Q: What is the target?

A: It is a ferredoxin from Nocardia, or possibly one domain of it.

Target sequence: MYWDPLPTVRASASLRNVGWDDGRLLDPPDTYLRGMWENRDWRNVPGPFYGAQTDTCWAGRPIAPDHIVYEDGYGGELVFRQPQNARQTQRVLSAAWTDPFMAYACDGGDHWNLELIRTWWAERASLRVWIDAVDSKWSISEDPVTRDAAKGLRDFRSYLDNGLQTYLREYGFWLENHRPALPEETLPDLGD

Q: Where does this minibinder sit on it?

Starting binder: MLKNYSEEEKEKVRKEYFKVADEILEELAEFLKKEGVPEEEGEGMVRKFKVIFEVWWEYIILN

Structure prediction before any mutation:
């Protein structure tokens, strides 16, 4: 079932910032979720969150390793797995807060629709080619941080093959109907 | 990088690392002030880099 993170985001000033070990709370989300849709990297997985020319200096993935990977240009962050509960949302928000450019966003739901999700899904082979190429280079690096970044890309590849299509079909339904699908309801097809 | 060091050696390196990081953060704060960045915005940026240095210690330097 699709789980909407936006209520948690709107209340997130009551959540601890888990990237900061002194126990401080997250800032109000509009002070650091200032990314613009036109600046988003195409490799972000459709959903509420995306990176739009971010740079946490490789600090973002350690804070939210199940959700963030780096692209191989300047190390910008991609959201590859959208958060599906409040704890995961807290992790993503904490990583997003760390970006000095404040270029993460959570307004993906204002921009995505089913047709755009289908267009993105149609490019999954190109995405996999990119993942495989970067993984092949980063996995053999002498730098353990680079090898860990490669593990993030392997996690993305695994999700692309296992579960991402179901998530996107559920999200597409949610975008069209403004509610999660019931178990007996047919989810939209994304195409081959 | 430091995983083969003793706990005593790690603590000495940690103290020096954060001493240098604090100096860099003070220079950043001064630079932002000179550039006319509002005080609250500048303090926010310095806090973000402080967290970046802490993450680097835990996940880059200690490995």

A: Its second helix lies across target loops carrying W20, C57 and P100, and helical stretches carrying A59, P62 and W97. All structures and binding outcomes here come from computation, not measurement. Each mutant is compared with the template, the best design so far, and replacements are always in the binder.

Q: Binder K48 packs against target W97 and hydrogen-bonds to its backbone. What does K48->E do?

A: The mutant is predicted to bind far more weakly, and no reliable pose emerges. Glutamate is shorter and cannot donate a hydrogen bond as lysine does, which probably removes an anchor.

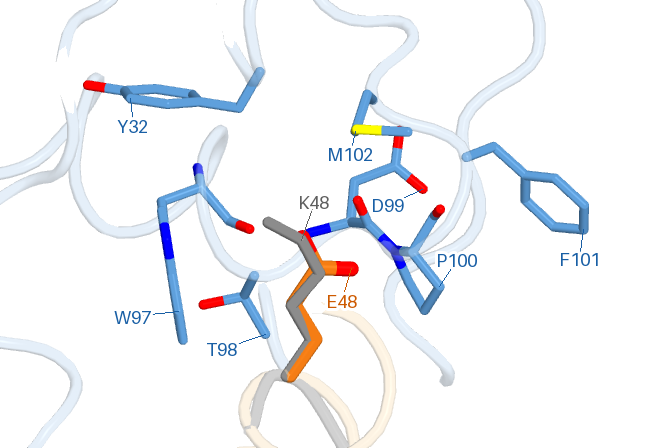
K48->E overlaid on the template's pose near target W97 and T98, with the old side chain gray, the new one orange and target residues blue. Only one of the repeated predictions is pictured each time, with dashes for its possible hydrogen bonds; some don't hold up in repeat predictions, and the text doesn't count them.

Q: What about E54->R + N63->D? Binder E54 sits near the like-charged target D21, and loop residue N63 grazes target P144.

A: This pair ranks much lower. The pose shifts, with R54 against target W20 and D63 still grazing P144. Removing a repulsion sounds helpful, so the contacts leave the drop unexplained.

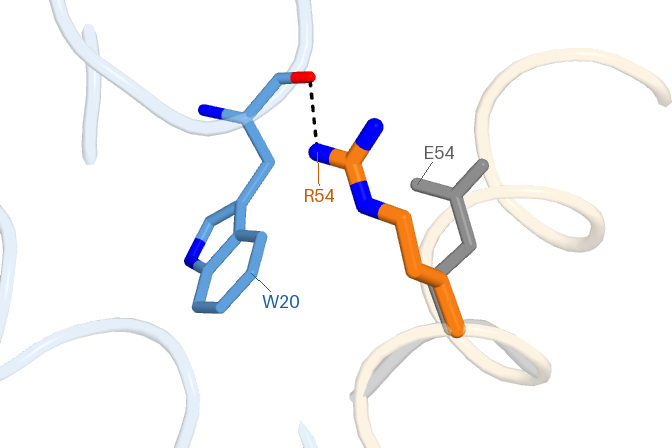
E54->R beside target W20, with the old binder overlaid on the new pose.

Q: Binder R47 rests on target W20 near the positive R24, while V51 touches target G19, W20 and W97. How does R47->I + V51->M fare?

A: It is a much poorer predicted binder. I47 lies on both tryptophans, M51 keeps valine's partners, and neighbors gain contacts. Methionine may be too long for this spot, but the two effects cannot be separated.

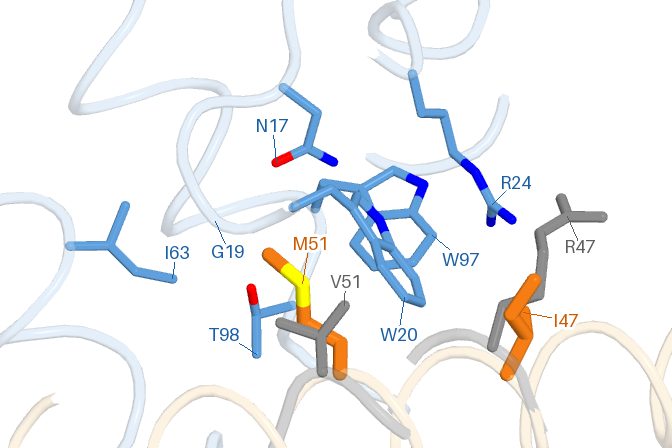
R47->I + V51->M around target G19, W20 and W97.

Q: And R47->P alone, at that same spot by target W20?

A: Weaker binding is predicted. P47 touches target W97 instead of W20. Proline lacks the backbone NH that a helix uses for hydrogen bonding, so it may disturb the binding helix.

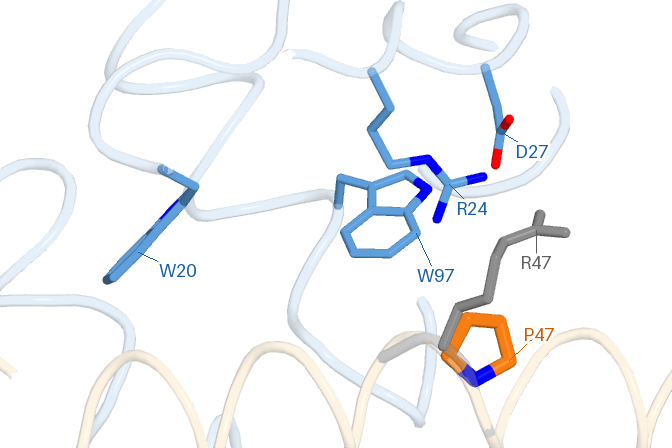
R47->P near target W20, R24 and W97.

Q: E54->F + Y59->Q changes the acid near target D21 and a tyrosine lying on target P62. What happens?

A: The mutant ranks lower. F54 packs against D21, and Q59 stays on P62. A nonpolar ring is an awkward partner for aspartate, and glutamine offers proline no ring to stack on; either could be responsible.

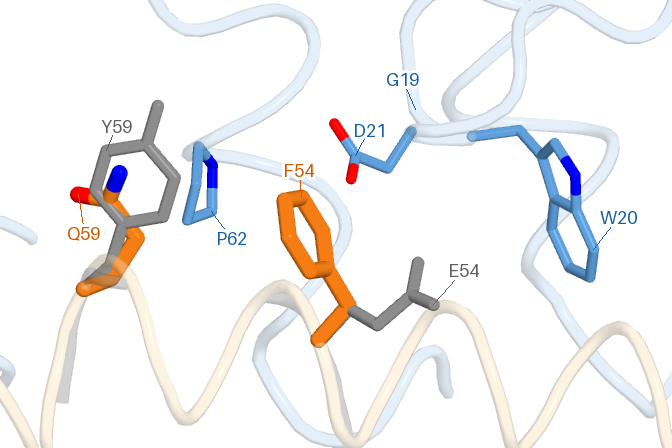
E54->F + Y59->Q by target D21 and P62.

Q: Y5->E + Y59->H alters that same tyrosine on target P62, plus a loop residue with no lasting target contact. What is the result?

A: It is predicted to bind more tightly and becomes the template. H59 keeps a ring on P62, while E5 stays off the target. The smaller ring may fit better, or E5 may act through the binder's fold.

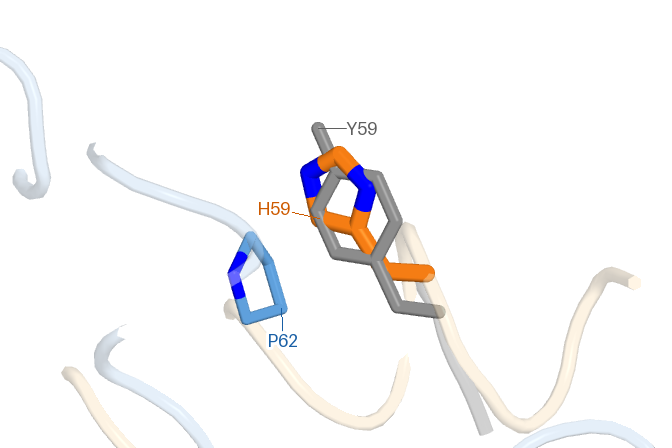
Y59->H against target P62.

Q: Binder I60 touches target V145. What comes of I60->Y?

A: This mutant is expected to be a stronger binder, and Y60 is carried forward. It keeps V145, adds packing on target W58 and P62, and hydrogen-bonds to the W58 backbone. Elsewhere, binder M45 gains target P100, while binder W56 stops packing on target C57 but retains its hydrogen bond there. Tyrosine's longer reach and hydroxyl probably account for the gain.

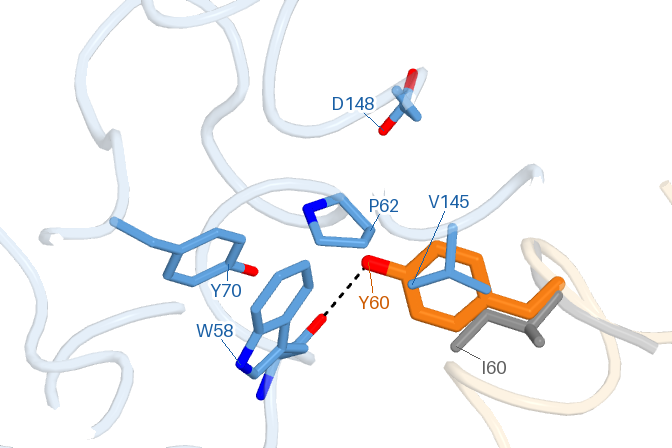
I60->Y among target W58, P62 and V145.

Q: What about K50->M + V55->M? Binder K50 only brushes target W20, whereas V55 nestles against target A59, P62 and I63.

A: The prediction is weaker binding. M50 has no stable contact, M55 trades P62 for target G19, and binder Y60 loses its packing on target W58. The longer residue at 55 may disrupt a snug fit, though it is not tested alone.

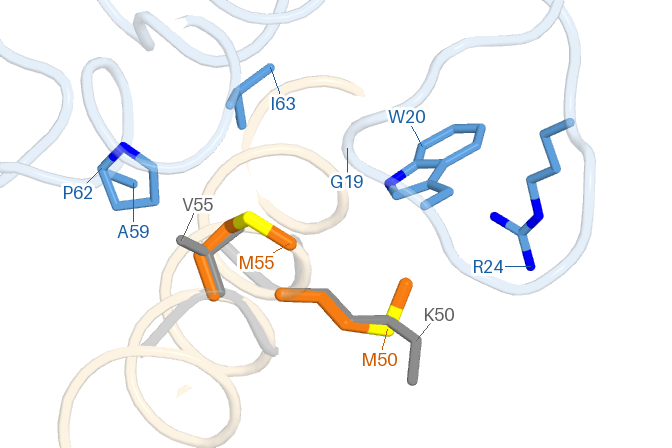
K50->M + V55->M near target W20, A59, P62 and I63.

Q: Binder M45 lies on target P100. Does M45->L matter?

A: It ranks about level, so the template stands. Leucine also covers P100, suggesting that either nonpolar side chain serves.

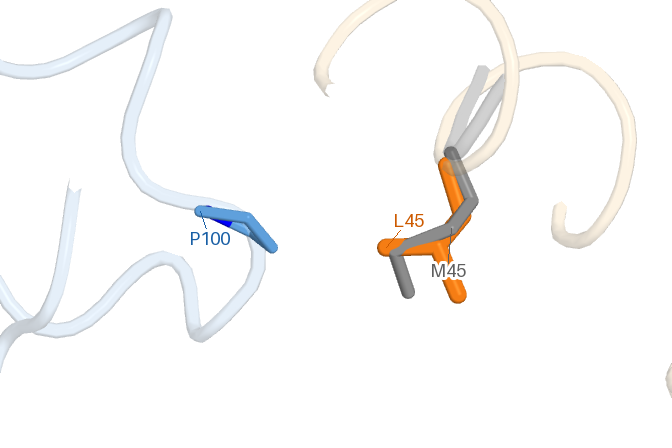
M45->L beside target P100.

Q: In the template, R47 touches target W20 and W97 near R24, and E54 is still by target D21. What does R47->K + E54->R give?

A: Predicted binding is essentially unchanged, and neither is kept. K47 retains W97 and the like charge near R24, while R54 packs on W20 and hydrogen-bonds to its backbone. Arginine at 54 can therefore be tolerated, so its earlier drop may reflect N63->D or the different template.

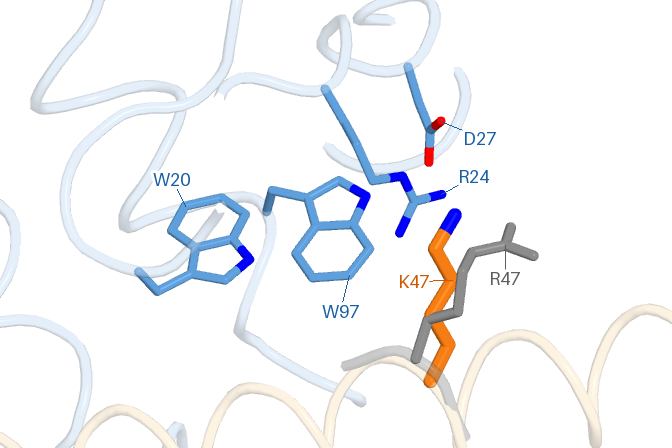
R47->K near target W20, R24 and W97.

Q: And R47->L + K48->I? Besides R47 on the tryptophans, this replaces the lysine bonded to target W97 and now also touching T98.

A: A far weaker binder is expected, with no dependable pose. Isoleucine's side chain cannot hydrogen-bond, and the resemblance to K48->E points to the lost lysine, although L47 may contribute.

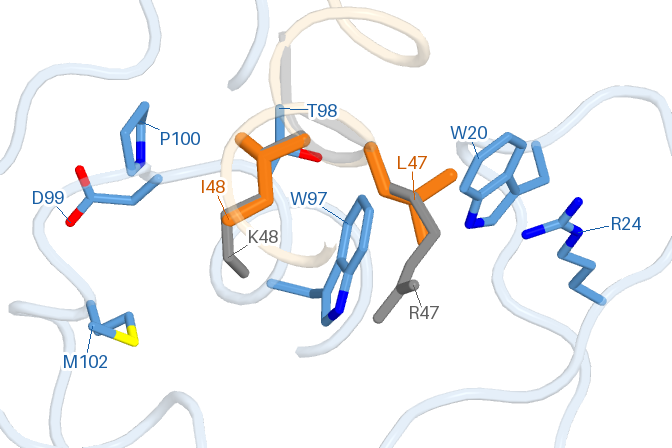
R47->L + K48->I overlaid on the template's pose by target W20, W97 and T98.

Q: Binder I52 contacts target T56, C57, A59, T98 and P100, while K50 skims target W20. How does K50->L + I52->L do?

A: It ranks far lower. L50 makes no lasting contact, L52 loses A59, and binder K48 loses T98. Leucine branches farther from the backbone than isoleucine and may fit this hollow poorly.

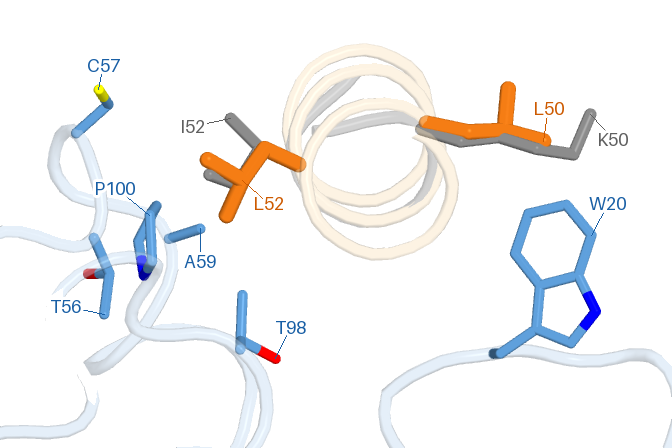
K50->L + I52->L near target W20, C57, A59 and P100.

Q: What about M45->L + R47->A, changing the residues on target P100 and on target W20 and W97?

A: It is a comparable predicted binder, and the template stays. L45 holds P100, while A47 hardly reaches W97. Since M45->L alone is neutral, arginine's packing seems dispensable, which supports blaming proline's backbone for the R47->P result.

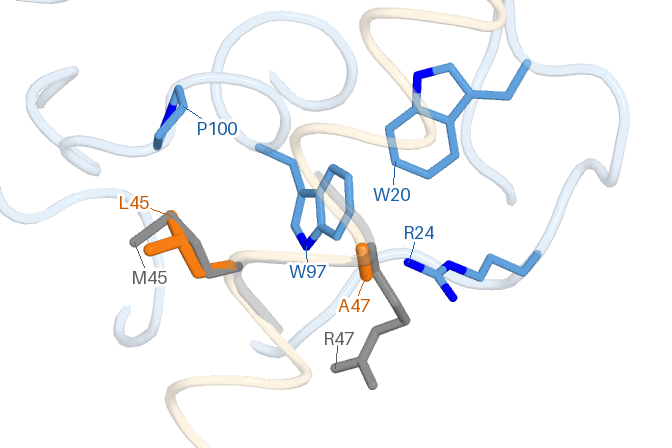
M45->L + R47->A around target W20, W97 and P100.

Q: I52->V + W56->F changes the isoleucine in that hollow and a tryptophan that touches target V145 and hydrogen-bonds to the target C57 backbone. What follows?

A: Much weaker binding is predicted. V52 reaches only target A59, and F56 keeps V145 but has no NH in its ring to bond with C57. Both losses plausibly matter.

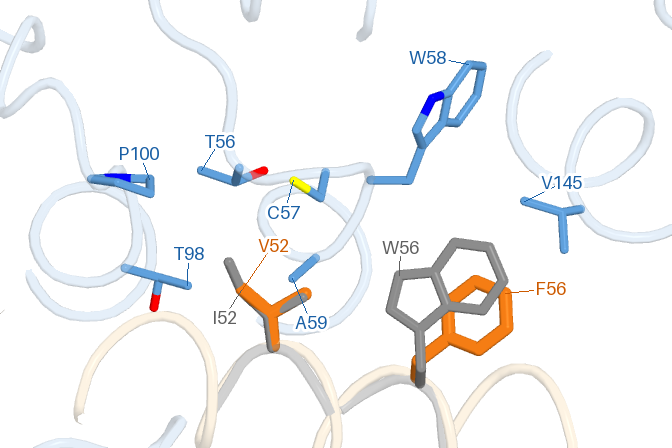
I52->V + W56->F among target C57, A59, P100 and V145.

Q: What does I52->L do alone, in the hollow between target C57, A59, T98 and P100?

A: The mutant is predicted to bind much more weakly. L52 touches only target T56 and C57, and binder K48 again loses T98. This replacement suffices for a large drop, and since the two residues are isomers, shape is the likely cause.

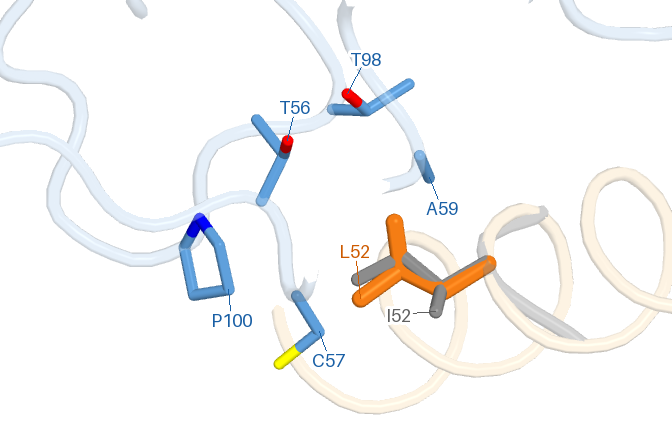
I52->L among target T56, C57, A59, T98 and P100.

Q: Which design is best overall?

A: The one carrying Y5->E + Y59->H + I60->Y, which ranks above the start and has a confidently predicted interface.

Final binder: MLKNESEEEKEKVRKEYFKVADEILEELAEFLKKEGVPEEEGEGMVRKFKVIFEVWWEHYILN

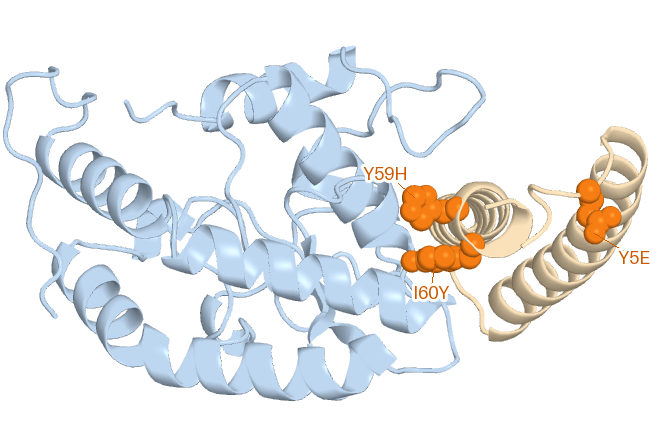
The final complex, with the target pale blue, the binder pale orange and side chains that differ from the start as orange spheres.

Q: What does this target want from a binder?

A: The predictions favor a helix with lysine at 48 bonding to the target W97 backbone, isoleucine at 52 filling the hollow by target C57 and P100, and tyrosine at 60 reaching target W58. Less certainly, because they change only in pairs, they favor compact valines at 51 and 55, tryptophan at 56 bonding to target C57, and a ring such as histidine at 59 on target P62. Position 45 accepts methionine or leucine, and 47 tolerates lysine or alanine in the pairs tried. They disfavor proline at 47, losing the lysine at 48, and even a conservative swap to leucine at 52.